Scientist: The target is the intraflagellar transport protein 25 homolog from Gamasina, possibly a single domain of it: MGFEYDVTMVSSYDTLYPCENITNGSGAGFWTTTGTYPQCLVITLKETTHVKSLELFSCNVKGLRIEGSASESEALNFEEITQQEIPPGNLQKTTVSDINGDFKHLKFDILSGHEHFASIHDLTVMNG

The starting nanobody is: EVQLVESGGGLVQAGGSLRLSCVASGITFGNGRTAWYRQPPGNERDWVATILAELTTYADSVKGRFTVSRDNAKNTLYLQMNSLEPEDTATYYCWDRRNNIWGQGTLVTVSS

Modelled complex:
């Protein structure tokens, strides 16, 4: 069972692909990068939540760093959860397990890509 | 009532093919994330394949042999399974992310 979240910040934006479309697994759209790497996206959970695992569906992401913050305010003190290199594929599935932290915000840093553009299609935050 | 119903499972000889179907009622798949999982006898449920909009991804063990697809006009998710191996023996389930609902499963048995 995934937790609800909002996309609260993106480092780049294409009006044809509004990032709000990736919430709750609707499949209506995706967020795409529109500039040079690195690029990032931040999601904010409805409340500070004990996060056990994350699941990310994406395209063309290569270097990925995921960070979390328990900050209730806008001063977001992120700490690194993981950094990975993602193999190429038509649709990439990335699972991060054994996270044992309380977070309000999660930041997804796309450090590099397999192509000029990368995209995030779905994010699931799980306690279990 | 919201439900997913798998069909198309059965006994097949190694090297053979099967096509599984998952029909949704009470919801529509649309462009949402839907997936096939399988549970081999006595084992945990394993991810097989995902479709999200028109994009697909597969577990390494089935890549090149299985194809997931969706027909939105029929509100049906498919799994085409080719070059079946005894290790593919499992109960196959479909799953819809948005509604967090599973089907009842369809048994596939691959004999050598």

Colleague: All the structures and outcomes here are a model's predictions, computed rather than measured.

Scientist: Numbering sequentially along each chain, what does T57I in the binder's CDR2 do?

Colleague: It is predicted to be deleterious. Binder Thr57 rests against the target's Phe57 and Leu91 and hydrogen-bonds to the Leu91 backbone. With isoleucine, the model cannot place the nanobody reliably, so no new contacts explain the drop. The starting design remains the template.

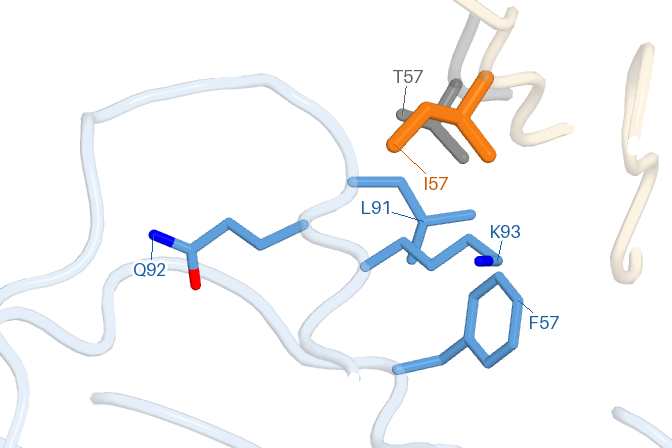
T57I beside target Phe57, Leu91, Gln92 and Lys93, with the old side chain gray, the new one orange and target residues blue. Throughout, dashed lines are the polar contacts of just the one model drawn; a bond that most other predictions lack is treated as absent in the text.

Scientist: And T57V at the same position?

Colleague: That variant ranks higher and becomes the template. Valine gives up the hydrogen bond but keeps contact with target Phe57 and Leu91 and adds Lys93. Elsewhere, binder Arg33 settles against target Asp122, while binder Arg97 loses its hydrogen bond to target Thr124. Valine is roughly threonine with a methyl for the hydroxyl, so this patch seems to prefer a compact, nonpolar group. Isoleucine may be too long.

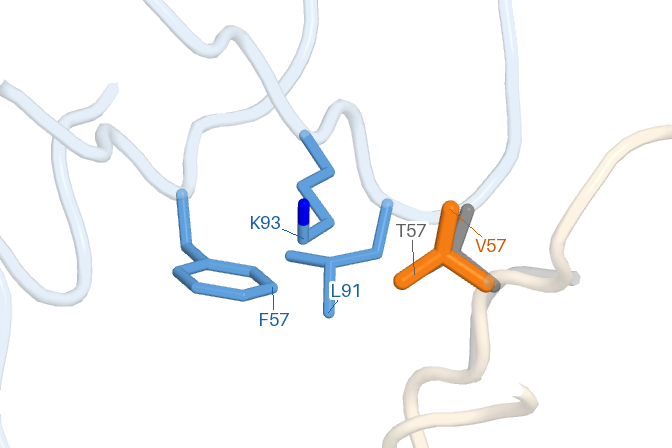
T57V with target Phe57, Leu91 and Lys93.

Scientist: What about A53R in CDR2 together with R97K in CDR3?

Colleague: Predicted binding is stronger, and both mutations join the template. Ala53 has no consistent partner, whereas Arg53 lies against target Gly27 and hydrogen-bonds to its backbone and to His121. Lys97 keeps arginine's contact with target Gly25 and its salt bridge to Asp122, and adds packing against Asp122 and a hydrogen bond to Thr124. The backbones of binder Thr56 and target Leu91 also pair up. Either mutation, or both, could account for the gain.

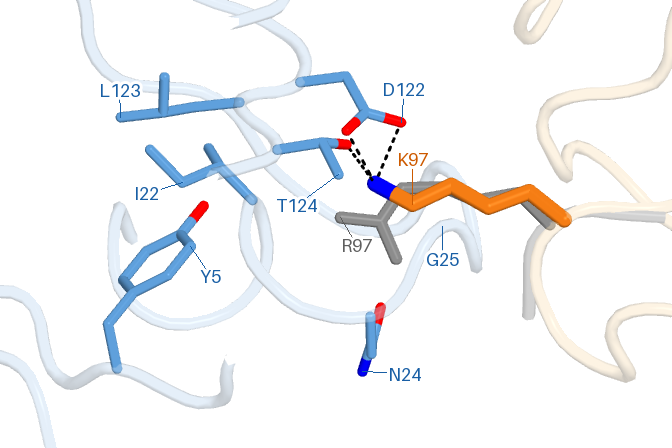
R97K among target residues including Gly25, Asp122 and Thr124.

Scientist: How does R53K fare?

Colleague: It ranks far worse, so arginine stays. Lysine still touches target Gly27 and hydrogen-bonds to His121, but the bond to the Gly27 backbone disappears. Positive charge alone appears insufficient. Arginine's broad guanidinium group may bridge these partners in a way that lysine's amine cannot.

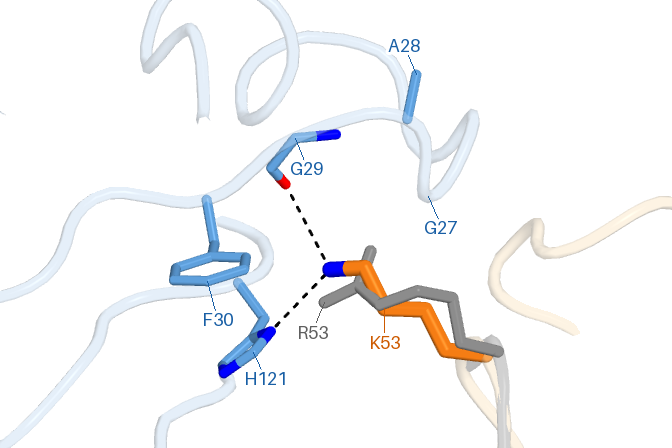
R53K near target Gly27, Ala28, Gly29, Phe30 and His121.

Scientist: Suppose R33Y in CDR1 is combined with R53Q.

Colleague: That variant is less likely to bind, by the model, and is dropped. Tyr33 keeps the backbone bond to target Gly25 and lies against Gly25, Phe57 and Asp122, but arginine's salt bridges to Glu55 and Asp122 give way to a hydrogen bond to Glu55. Gln53 preserves the links to target Gly27 and His121 and adds a bond to the Gly29 backbone, while binder Asn31 gains contact with Gly27. These contacts don't clearly explain the decline, and neither mutation can be singled out.

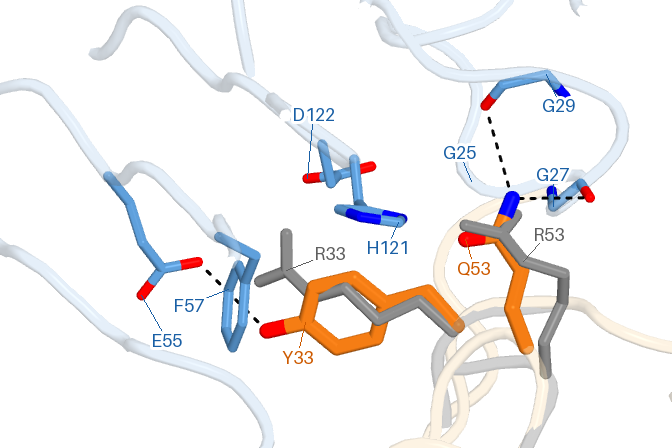
R33Y and R53Q with target Gly25, Gly27, Gly29, Glu55, Phe57, His121 and Asp122.

Scientist: What happens with N31Q in CDR1?

Colleague: It is predicted to be neutral, and the template is unchanged. Asparagine and glutamine both just graze target Ser26 and Gly27, so the longer amide seems to have little to engage.

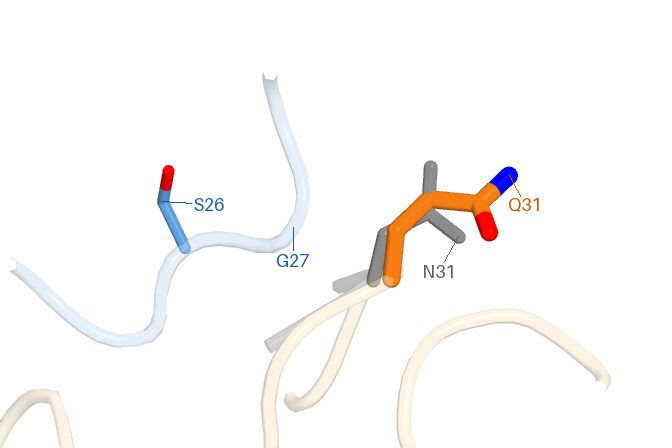
N31Q beside target Ser26 and Gly27.

Scientist: And R33L, in the same loop?

Colleague: This mutation is predicted to be beneficial and is carried forward. Leucine retains the backbone hydrogen bond with target Gly25 and the packing against Phe57 and Asp122, and now nestles against Gly25 too. The salt bridges to Glu55 and Asp122 go, as do binder Gly32's backbone bond with target Ser26 and binder Arg53's packing against target Gly27. Perhaps those bridges scarcely repay the cost of stripping water from arginine, and a medium-sized hydrocarbon better suits the neighboring aromatic ring.

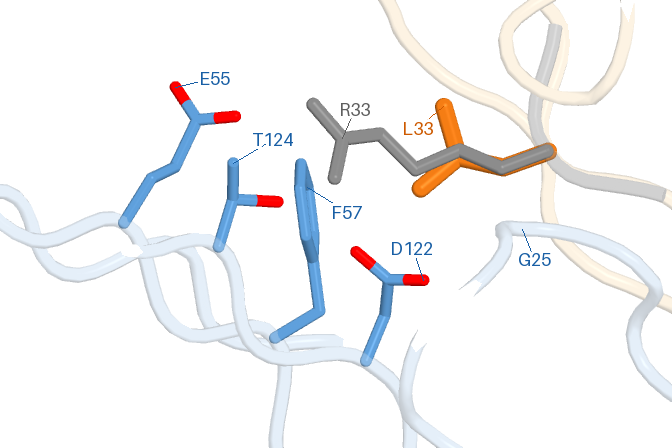
R33L with target Gly25, Glu55, Phe57, Asp122 and Thr124.

Scientist: What does K97T do in CDR3?

Colleague: Predicted binding is weaker, so lysine is retained. Threonine still meets target Gly25, but loses the salt bridge and packing with Asp122 and the hydrogen bond to Thr124. Holding those partners probably takes a long, positively charged side chain.

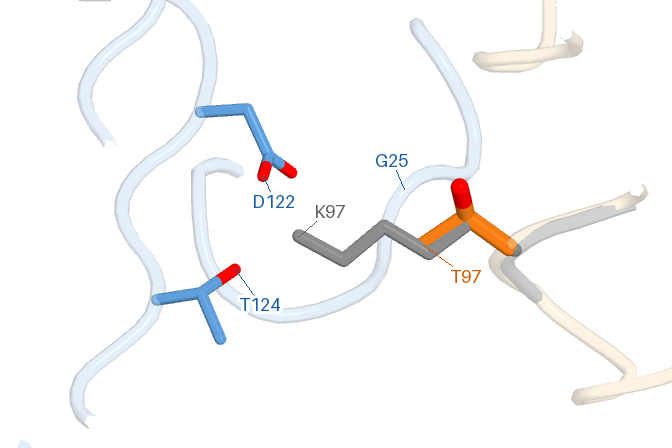
K97T beside target Gly25, Asp122 and Thr124.

Scientist: Further along CDR3, how about N100D?

Colleague: It ranks about level with the template and is not adopted. Either side chain rests against target Met1, and binder Arg53 regains its packing with target Gly27. The added negative charge appears to matter little here.

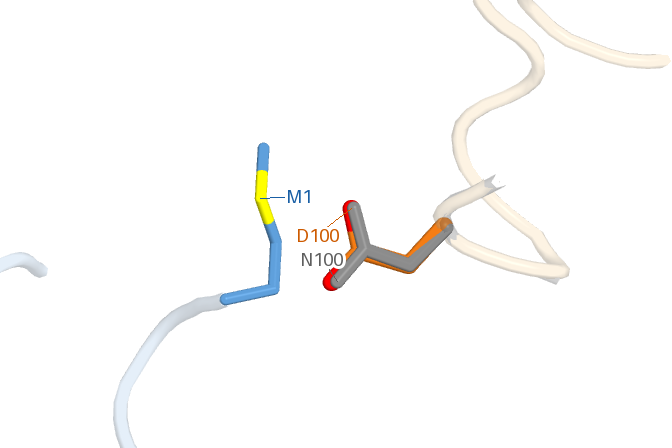
N100D next to target Met1.

Scientist: What comes of L52S with R53K, both in CDR2?

Colleague: The model finds this variant far less likely to bind, and it is set aside. In the template, Leu52 leans on target His121, while Arg53 hydrogen-bonds to that histidine and the Gly27 backbone. The variant has no dependable modelled arrangement to compare. R53K alone is already very costly on an earlier template, so serine's share is unknown.

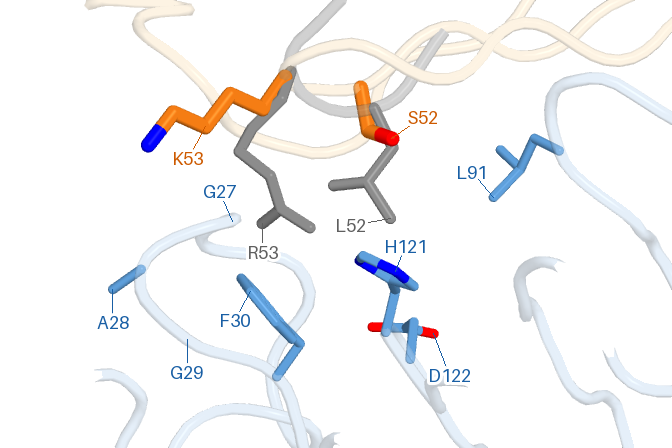
L52S and R53K laid onto the template's pose, near target residues including Gly27, Leu91 and His121.

Scientist: Back in CDR1, what about G32N?

Colleague: Predicted binding is essentially unchanged, and glycine stays. Gly32 only skims target Gly25, Ser26 and Gly27, and asparagine likewise brushes Gly25 and Ser26. Binder Arg53 again closes against target Gly27, but the new amide finds no firm partner.

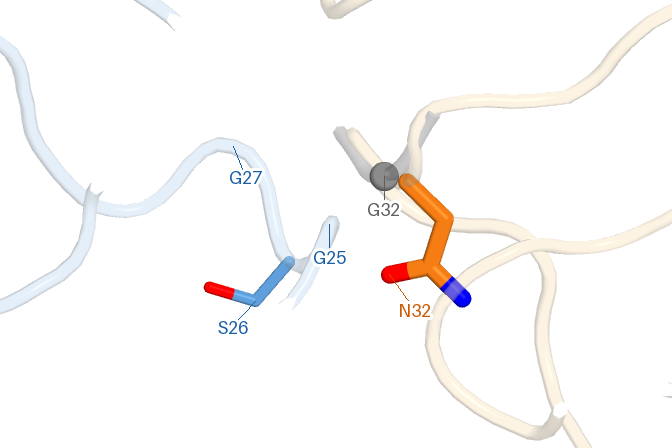
G32N with target Gly25, Ser26 and Gly27.

Scientist: How do R53M and V57W in CDR2 do together?

Colleague: They rank far lower, and the template stands. Methionine touches target Gly27 but lacks arginine's hydrogen bonds to Gly27 and His121. Tryptophan keeps target Phe57 and Leu91, trades Lys93 for Gln92 and His121, and bonds to the Gln92 backbone. Meanwhile, binder Thr56 loses its backbone bonds with target Asn90 and Leu91. The bulky ring may displace its neighbor, although the two mutations' effects cannot be separated.

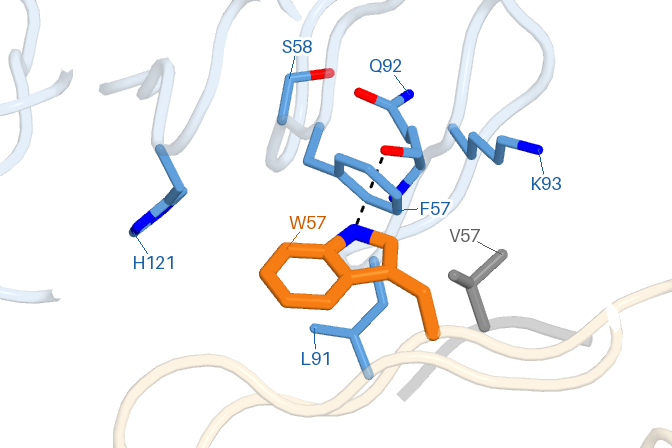
V57W among target Phe57, Ser58, Leu91, Gln92, Lys93 and His121.

Scientist: And L33F in CDR1 with K97Y in CDR3?

Colleague: The pair is predicted to be strongly deleterious and is not kept. Leu33 and Lys97 both sit against target Gly25 and Asp122, with lysine supplying the salt bridge. The model settles on no trustworthy placement for the variant. Crowding by two aromatic rings and loss of the charge are plausible causes, but both are conjecture.

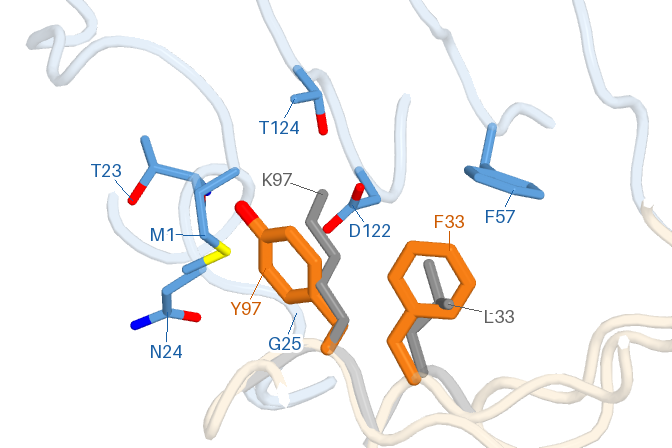
L33F and K97Y laid onto the template's pose, near target residues including Gly25, Phe57, Asp122 and Thr124.

Scientist: What is the prediction for R53Y alone?

Colleague: It ranks worse, leaving arginine in place. Tyrosine keeps the hydrogen bond to the target's Gly27 backbone and lies against Gly27 and His121, but no longer hydrogen-bonds to the histidine. Binder Lys97 also loses contact with target Gly25. Ring packing seems an incomplete substitute for arginine's polar interactions.

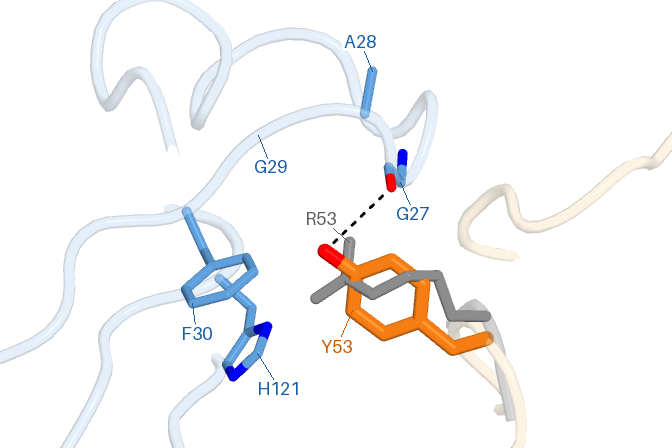
R53Y near target Gly27, Ala28, Gly29, Phe30 and His121.

Scientist: How does G32L in CDR1 compare?

Colleague: It comes out neutral in the model, so the template keeps glycine. Leucine turns a glancing approach into firmer contact with target Ser26, and binder Arg53 recovers its packing with target Gly27. Extra contact here apparently adds little.

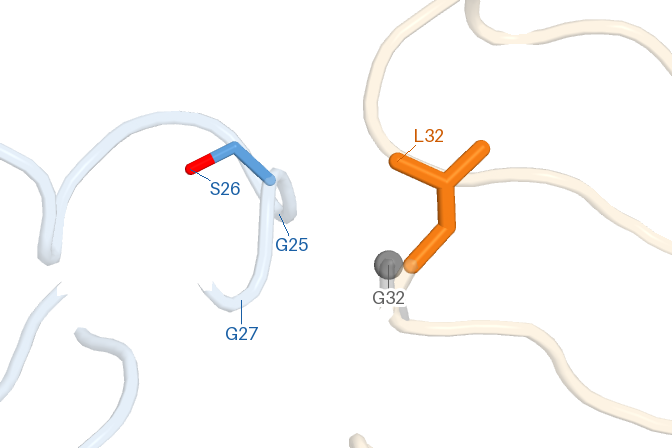
G32L beside target Gly25, Ser26 and Gly27.

Scientist: And T56P in CDR2?

Colleague: Predicted binding weakens, and threonine stays. The Thr56 backbone hydrogen-bonds to target Asn90 and to the Leu91 backbone, whereas proline merely grazes Leu91. Binder Arg53 regains packing with target Gly27. Proline has no backbone NH and restricts the chain's shape, which probably disrupts the pairing.

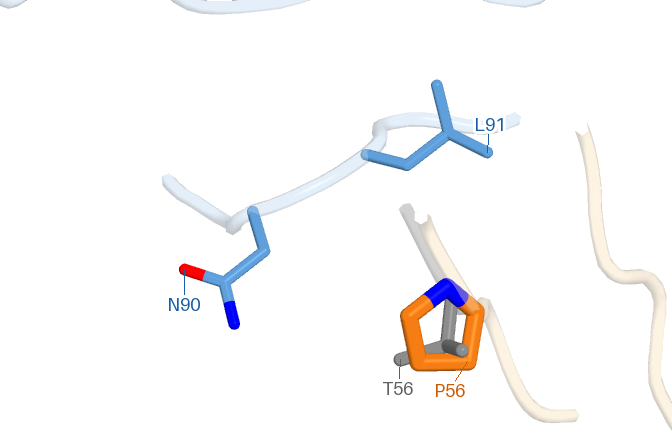
T56P with target Asn90 and Leu91.

Scientist: Which design is best overall?

Colleague: The template carrying R33L, A53R, T57V and R97K, which ranks far higher than the start and has a confidently predicted interface. Its sequence is: EVQLVESGGGLVQAGGSLRLSCVASGITFGNGLTAWYRQPPGNERDWVATILRELTVYADSVKGRFTVSRDNAKNTLYLQMNSLEPEDTATYYCWDKRNNIWGQGTLVTVSS

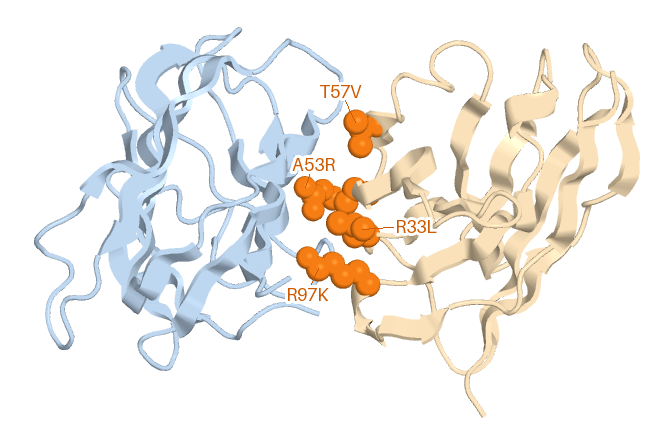
The whole final complex, with the target pale blue, the binder pale orange and the side chains that differ from the start as orange spheres.

Scientist: So what does this target want from a binder?

Colleague: The predictions favor modest nonpolar side chains around target Phe57, namely the binder's Leu33 and Val57. They favor arginine at binder position 53, linking the target's Gly27 backbone to His121, and a long, positive side chain such as lysine at 97, reaching target Asp122 and Thr124. Binder position 56 does best with a backbone free to bond with target Asn90 and Leu91.

Supporting contacts come from the binder's framework Trp47 against target Lys93, and from its loop residues Thr50, Leu52, Leu55 and Arg98 against target Phe57, His121, Leu91 and Ser26, respectively, though none is varied alone. The mutations tried at binder positions 31, 32 and 100 make little difference.

In the binder, the predictions disfavor proline at 56, isoleucine at 57, threonine at 97, and tyrosine or especially lysine at 53. Aromatic rings at 33, 57 and 97 also warrant caution, although they appear only in paired mutations.